The target is the small subunit of a bacterial nitrite reductase (NAD(P)H).

Target sequence: MINWVRVAASKDVPTNTGLAVEVEDQAVALYKVDGQVYAIEGVCPHAGGPLAEGSLNGCLAMCPWHGWEFDVKTGKCDFNPEIAVKTYPVKEEKGEIFIKI

Starting nanobody, numbered sequentially along its chain: EVQLVESGGGLVQPGGSLTLSCAASGFTFTNYFLAWYRQAPGKKRELVAGVNNKGYTYYMDSVKGRFTISRDNAKNSVYLQMNSLRAEDTAVYYCAAGSMGLDLSTYWGQGTLVTVSS

Predicted complex (target, then binder):
Amino acid sequence: MINWVRVAASKDVPTNTGLAVEVEDQAVALYKVDGQVYAIEGVCPHAGGPLAEGSLNGCLAMCPWHGWEFDVKTGKCDFNPEIAVKTYPVKEEKGEIFIKI
Amino acid sequence: EVQLVESGGGLVQPGGSLTLSCAASGFTFTNYFLAWYRQAPGKKRELVAGVNNKGYTYYMDSVKGRFTISRDNAKNSVYLQMNSLRAEDTAVYYCAAGSMGLDLSTYWGQGTLVTVSS
């Protein structure tokens, strides 16, 4: 995908958890760390848990089902970097968040 | 044999407190995500709080600031401190252990009833 898609207002992204959005039938989780928004695949590869519904600890998003943690900047699982979720490029324009699908 | 044994449930007035305990055996406790779920009559079971192997916690929104999950790896135990209890907290509370490895093993306790009423 080479098009930018508007997915959310930046003000709606919380700082202690994620924001779930759906783009072209894909679950995406948005996170804000130090004022910067990141986007990762919203489905945990372990058991399909909803990553955006868990806690955000620094840059680590924790799946609420089994506690797997993913770095929202890189998509890599904290305990095993060979496991990763997809990441999406993000830009913000006039308070709106766009991701590149 | 894996066992999760809950205790601490009971009848309490609104505004009161209870501590739930769960003693675990039969698995490597430090490799598991420990959680409390609850199920009220006629409702779906819901995740209340969880704690991973590094001590990071999750709470459902309605219990944040009132409930505290903790784990004691030396005693193979997980606890739920419940403060400022409300009638809507009435449910059977279940201790659960989910593998943090590549398998999908989840173990469940039998549950302990918490009733919050005047």

All structures and outcomes here are a model's predictions, plausible but untested by experiment.

Q: What does alanine in place of Leu102, in the binder's CDR3 loop, do to the starting design?

A: Predicted affinity decreases. Alanine trims a branched, nonpolar side chain to a methyl group, but neither design can be placed reliably on the target, so no particular lost contact can be blamed. Leu102 stays.

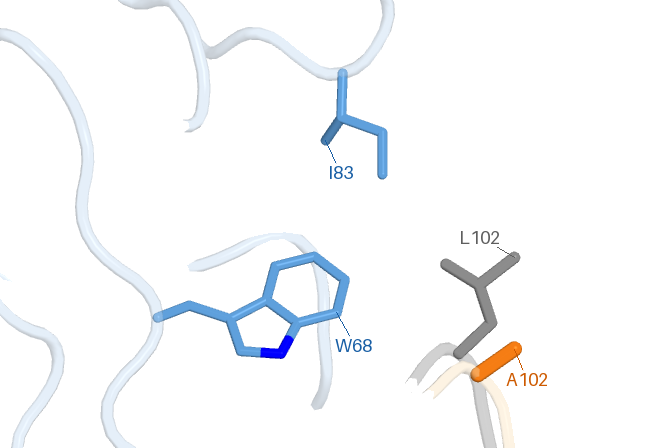
Alanine in place of Leu102 is shown with target Trp68 and Ile83, with the old side chain gray, the new one orange and target residues blue. Throughout, dashed lines are the polar contacts of just the one model drawn; the description keeps to bonds found in a majority of the models.

Q: How does the binder fare with asparagine in place of Phe33, in CDR1?

A: This variant scores below the starting design. A small, polar amide takes over from an aromatic ring. The ring may be useful here, although the binding geometry is too uncertain to show how.

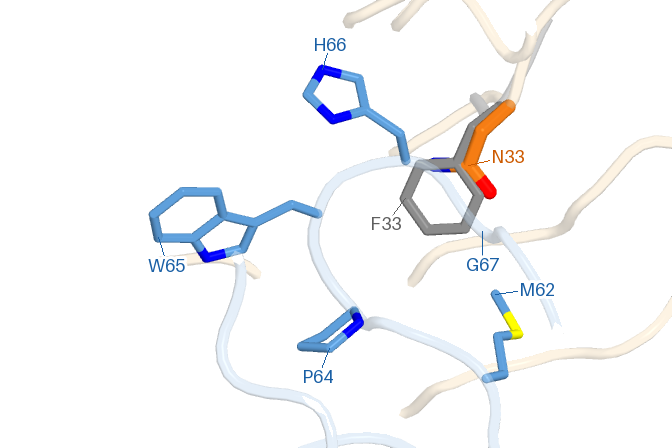
Asparagine in place of Phe33 appears with target Met62 and Pro64 through Gly67.

Q: What about histidine in place of Leu102?

A: The replacement is computed to be unfavorable. Histidine keeps more bulk than alanine but is much more polar than leucine. The binder still lacks a dependable position on the target.

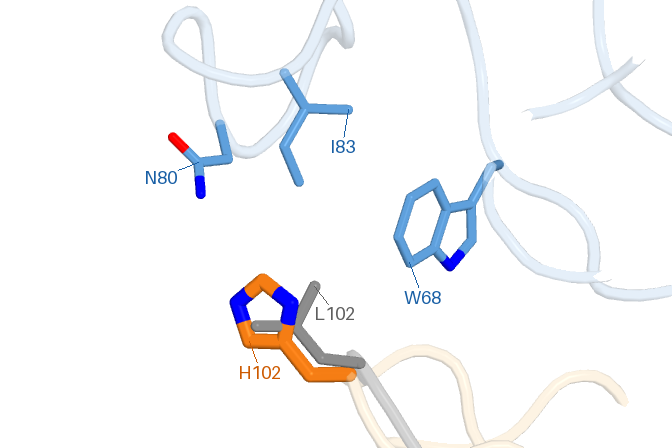
Histidine in place of Leu102 is drawn with target Trp68, Asn80 and Ile83.

Q: In CDR2, what follows from tryptophan in place of Tyr56?

A: It is expected to reduce affinity, so Tyr56 remains. Tryptophan enlarges the aromatic surface and removes the hydroxyl, but with the complex unresolved, contacts cannot tell us which change matters.

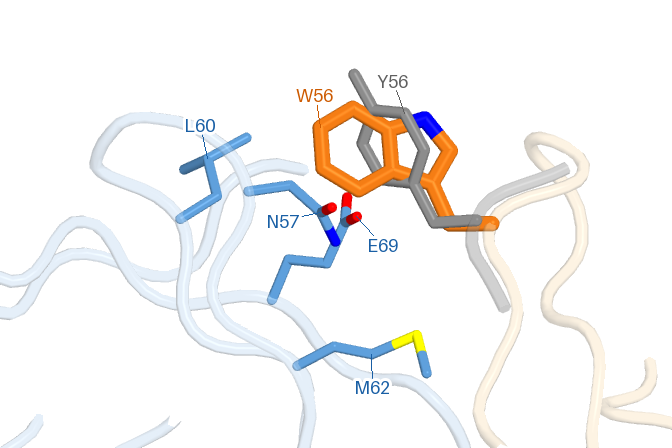
Tryptophan in place of Tyr56 is shown with target Asn57, Leu60, Met62 and Glu69.

Q: What happens with leucine in place of Phe33 together with tyrosine in place of Leu102?

A: The pair scores below the starting design. CDR1 gives up an aromatic ring while CDR3 gains one. No clear binding arrangement emerges, and the two effects cannot be separated.

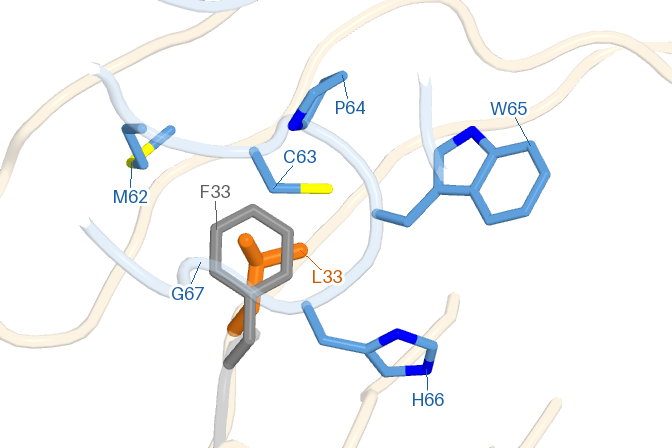
Leucine in place of Phe33 appears with target Met62 through Gly67.

Q: How does serine in place of Gly101, in CDR3, compare?

A: Predicted affinity is about unchanged. The variant does take up a defined position, with the backbone of Ser101 hydrogen bonding to target His46. That bond does not use the new side chain and brings no net advantage, so Gly101 is retained.

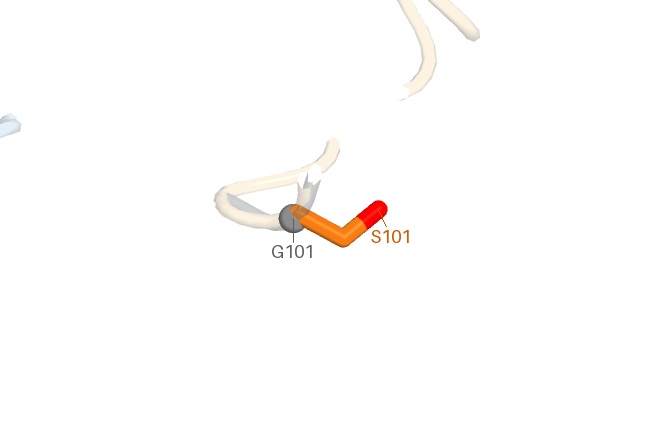
Serine in place of Gly101 is shown with no target residue near enough to draw.

Q: What comes of alanine in place of Phe33 plus histidine in place of Asn52, in CDR2?

A: Together they are computed to be unfavorable. One replacement strips away a ring, and the other exchanges a compact amide for a bulkier imidazole. Either could be responsible, and there are no trustworthy contacts to decide between them.

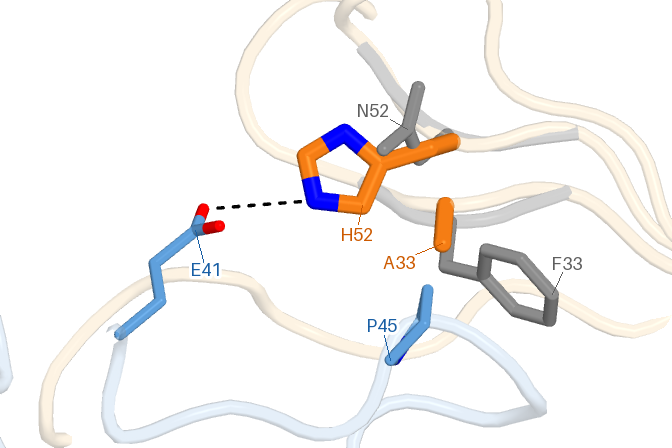
Alanine in place of Phe33 and histidine in place of Asn52 appear with target Glu41 and Pro45, with the old binder overlaid on the new pose.

Q: What is the effect of leucine in place of Met100, in CDR3?

A: Predicted affinity decreases relative to the start. Both side chains are nonpolar, but leucine is branched where methionine is long and flexible. Shape may therefore matter, though neither design settles on the target clearly enough to confirm it.

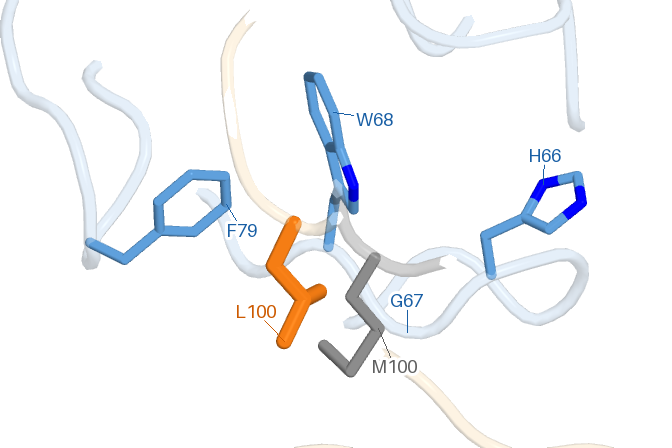
Leucine in place of Met100 is drawn with target His66, Gly67, Trp68 and Phe79.

Q: And proline in place of Leu102?

A: It scores about level with the starting design and is not adopted. Proline restricts the backbone and removes its amide hydrogen. The loop seems to tolerate this, while the binder's placement remains uncertain.

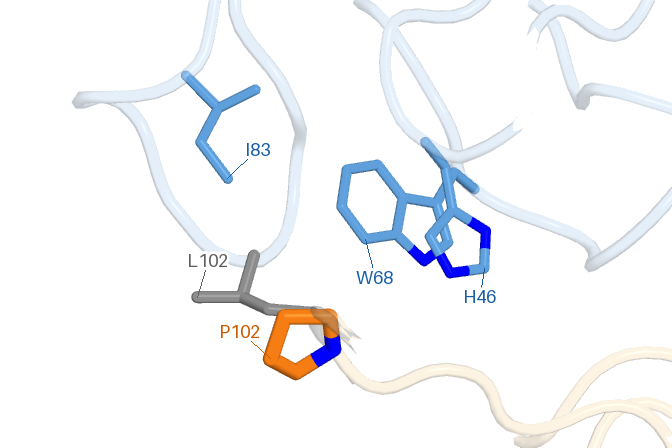
Proline in place of Leu102 is shown with target His46, Trp68 and Ile83.

Q: How does the design respond to asparagine in place of Met100?

A: The replacement is expected to reduce affinity. Asparagine is shorter and more polar than methionine. Since nonpolar leucine also falls short, methionine's reach or flexibility may be what counts, an inference that neither variant has reliable contacts to support.

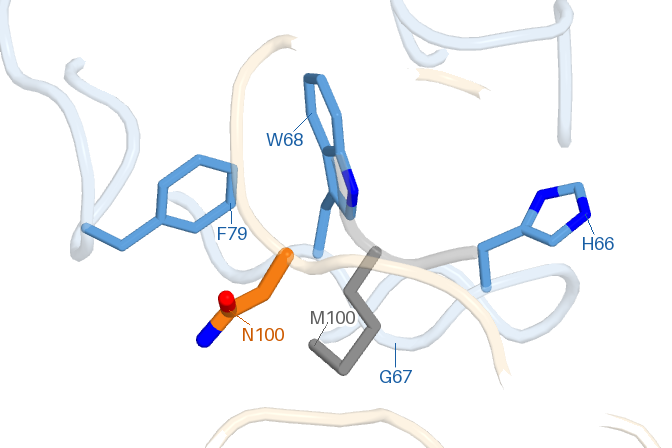
Asparagine in place of Met100 appears with target His66, Gly67, Trp68 and Phe79.

Q: What if the binder carries arginine in place of Asn52 and tyrosine in place of Leu102?

A: This variant scores below the start. It adds a long, positively charged side chain to CDR2 and an aromatic one to CDR3 without finding a convincing fit. Neither replacement is tested alone, so the cause stays open.

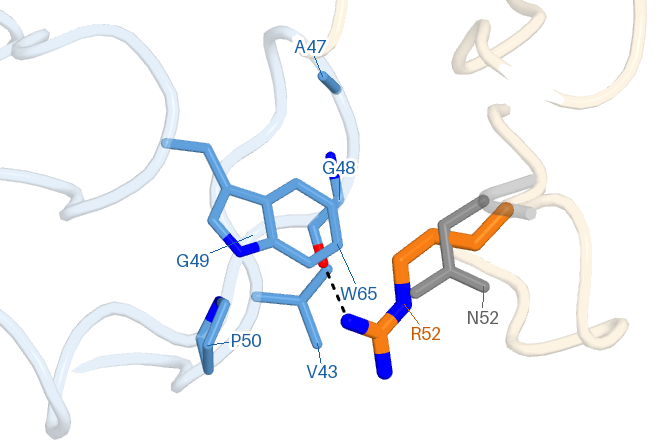
Arginine in place of Asn52 is drawn with target Val43, Ala47 through Pro50 and Trp65, with the old binder overlaid on the new pose.

Q: What does glutamine in place of Ser99 do in CDR3?

A: It is computed to be unfavorable. A small hydroxyl side chain becomes a longer amide, and no dependable contacts explain the result. The starting sequence is still the best design so far.

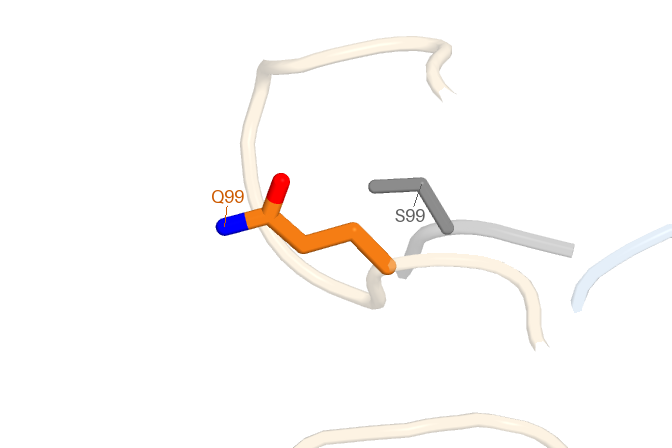
Glutamine in place of Ser99 is shown with no target residue within drawing distance.

Q: What is the result of tyrosine in place of Phe33?

A: Predicted affinity increases greatly, and this variant becomes the best design so far. Where the phenylalanine design has no settled position, Tyr33 lies against target Pro64, Trp65, His66 and Gly67 and hydrogen bonds to the backbone of Pro64.

The only chemical addition is a hydroxyl. A plausible reading is that the ring supplies a broad packing surface while the hydroxyl, able to donate a hydrogen bond to a backbone carbonyl, fixes its orientation on this target loop.

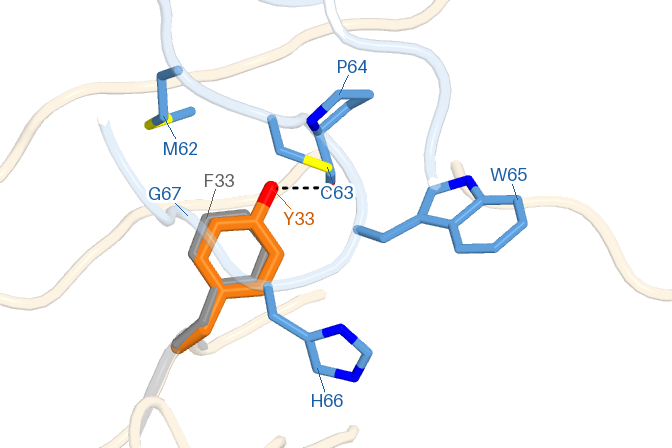
Tyrosine in place of Phe33 appears with target Met62, Cys63, Pro64, Trp65, His66 and Gly67.

Q: With Tyr33 carried forward, what do leucine in place of Tyr58, in CDR2, and methionine in place of Gly101 do?

A: The pair scores below the best design so far and is dropped. Tyr58 rests against target Glu53, Gly54 and Pro64, whereas the smaller leucine no longer reaches Glu53. Binder position 101 keeps its backbone hydrogen bond to target His46 with either residue. The lost packing could explain the decline, but so could a cost of replacing flexible glycine.

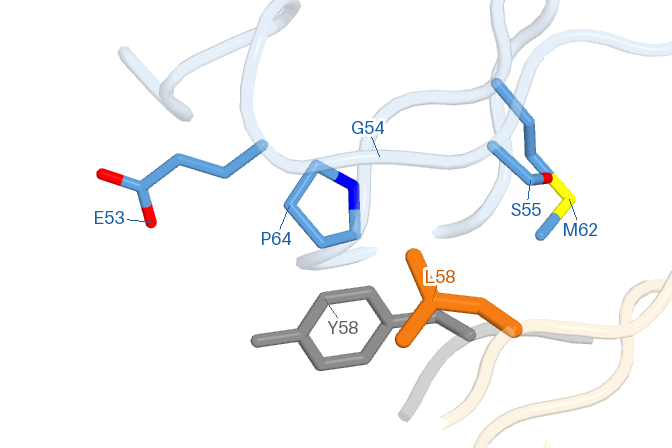
Leucine in place of Tyr58 is shown with target Glu53, Gly54, Ser55, Met62 and Pro64.

Q: Also in CDR2, how does serine in place of Lys54 fare?

A: Predicted affinity decreases sharply, so Lys54 stays. The lysine lies against target Glu69 and forms salt bridges with both Glu69 and Asp78. Serine makes a hydrogen bond to Glu69, and binder Asn52 gains one to the same residue, but the salt bridges disappear. Neutral hydrogen bonds apparently cannot stand in for a long, positively charged side chain at this acidic patch.

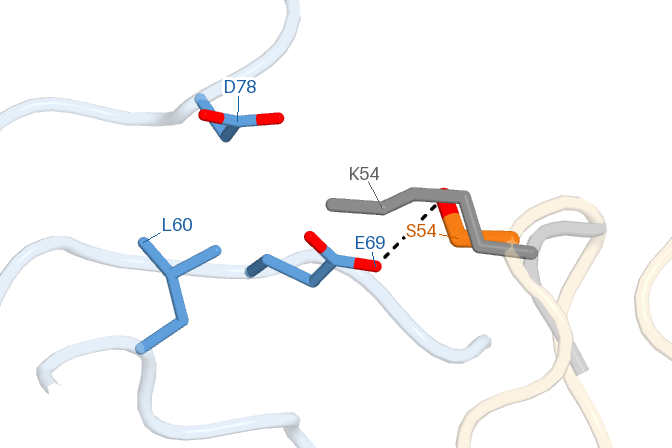
Serine in place of Lys54 is drawn with target Leu60, Glu69 and Asp78.

Q: What happens in CDR3 with leucine in place of Gly98 and threonine in place of Ser105?

A: The combination is expected to enhance affinity, and both replacements are carried forward. Gly98 only grazes target His66, while leucine supplies a nonpolar side chain that packs against it. Neither serine nor threonine at binder position 105 keeps a lasting contact with the target. Leu98 is thus the likelier contributor, although this variant does not isolate it.

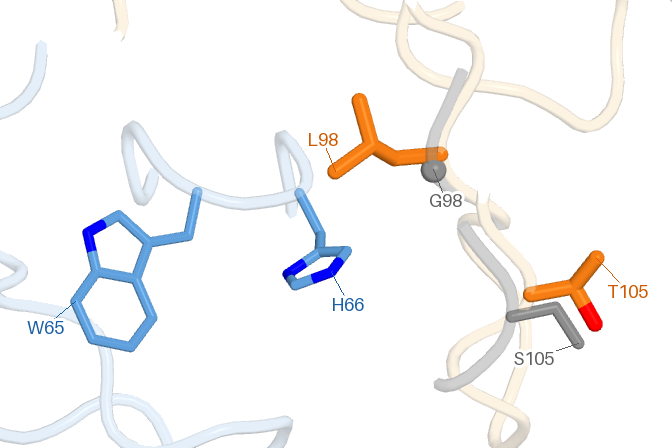
Leucine in place of Gly98 and threonine in place of Ser105 appear with target Trp65 and His66.

Q: What follows from phenylalanine in place of Tyr33 combined with glutamate in place of Leu98?

A: The variant scores far below the best design so far, and its placement on the target becomes unreliable. Phenylalanine lacks the hydroxyl that bonds to target Pro64, and glutamate puts a charge where leucine meets target His66. Burying a carboxylate can be costly, but this pair alone cannot apportion the loss.

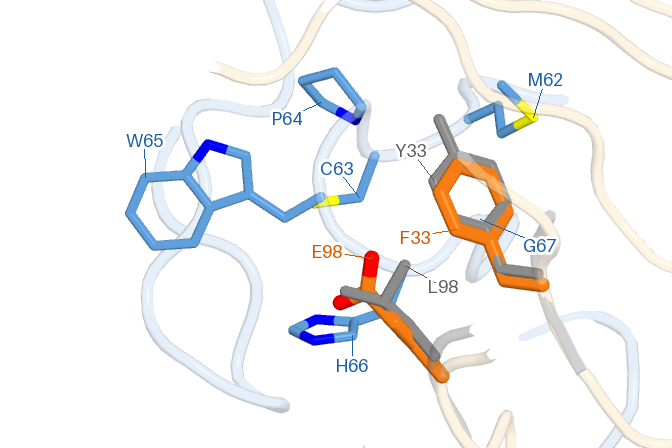
Phenylalanine in place of Tyr33 and glutamate in place of Leu98 are shown with target Met62 through Gly67.

Q: What does phenylalanine in place of Tyr33 do on its own?

A: It is computed to be unfavorable, and Tyr33 is kept. The ring still covers target Pro64 through Gly67 and now touches Met62, while binder Asn52 gains a hydrogen bond to target Glu69. These additions do not seem to repay the missing bond to the Pro64 backbone. The decline is milder than in the preceding variant, which suggests that glutamate at binder position 98 does further harm there.

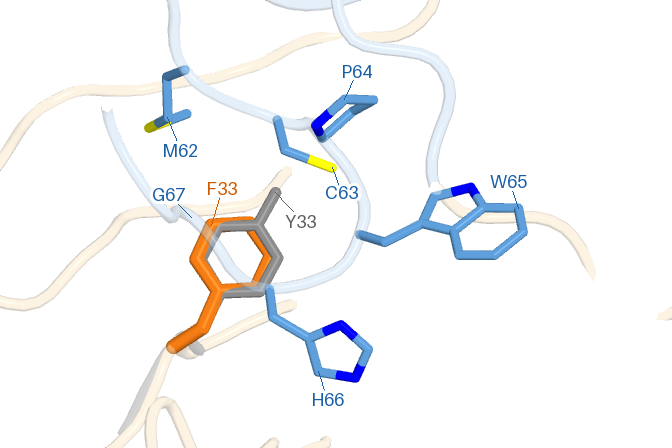
Phenylalanine in place of Tyr33 is drawn with target Met62 through Gly67.

Q: How does tryptophan in place of Leu102 compare with the best design so far?

A: It scores above that design and is kept. Leucine contacts target Trp68, while the broad indole of tryptophan reaches both Trp68 and His46. The added packing against these rings probably accounts for the gain. Not every ring need do the same: histidine here is computed to be unfavorable, as are both pairs containing tyrosine at this position. Those variants lack Tyr33 and Leu98, however, so the comparison is indirect.

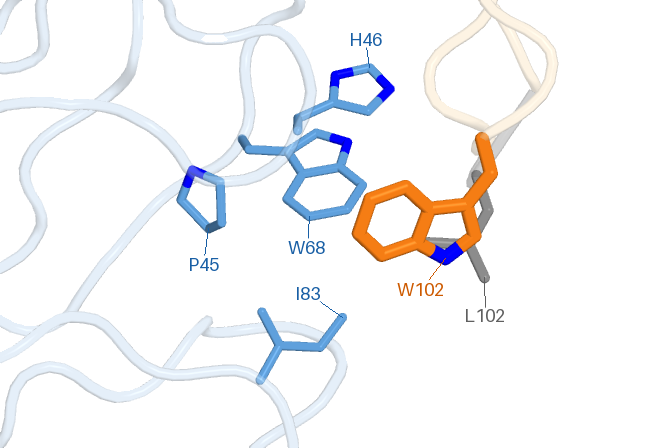
Tryptophan in place of Leu102 appears with target Pro45, His46, Trp68 and Ile83.

The best design overall carries Tyr33, Leu98, Trp102 and Thr105. It scores far above the starting nanobody, and its interface is predicted with confidence.

Final sequence: EVQLVESGGGLVQPGGSLTLSCAASGFTFTNYYLAWYRQAPGKKRELVAGVNNKGYTYYMDSVKGRFTISRDNAKNSVYLQMNSLRAEDTAVYYCAALSMGWDLTTYWGQGTLVTVSS

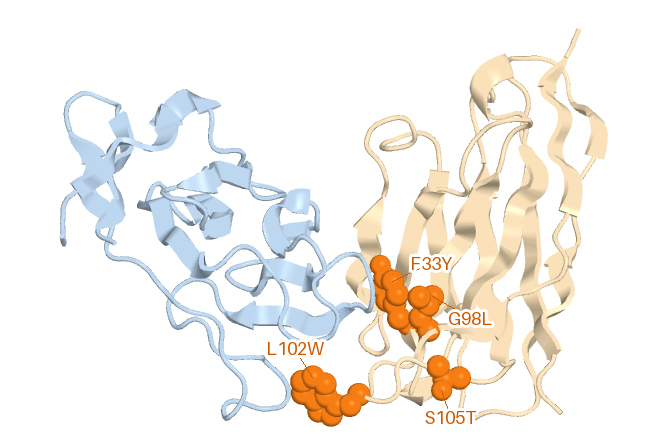
The whole final complex is shown with the target pale blue, the binder pale orange and the side chains that differ from the start as orange spheres.

For this target, the predictions favor a binder that grips the stretch from Pro64 to Trp68. Binder position 33 is central and calls for tyrosine, with a ring for packing and a hydroxyl for the target's Pro64 backbone. In CDR3, they favor sizeable, mostly nonpolar side chains: Trp102 against target His46 and Trp68, Met100 against target Gly67 and Trp68, and probably Leu98 against target His66. In CDR2, they favor the reach and positive charge of Lys54 opposite target Glu69 and Asp78.

Other modelled contacts surround this core. Binder Tyr58 and framework Leu47 meet target Pro64, binder Tyr56 meets target Asn57 and Glu69, and binder Leu104 meets target His46, Ala47 and His66. Binder Asn52 hydrogen bonds to the backbone of target Gly67, while the backbones of binder Thr57, Met100 and Gly101 bond to target Ser55, Trp68 and His46, respectively. Binder Thr105 has no evident role at the interface.

The predictions argue against removing the hydroxyl or ring at binder position 33, trading Lys54 for a short neutral residue and, less directly, putting a negative charge at position 98. Evidence from variants with uncertain geometry also weighs against leucine or asparagine at 100, alanine or histidine at 102, tryptophan at 56 and glutamine at 99.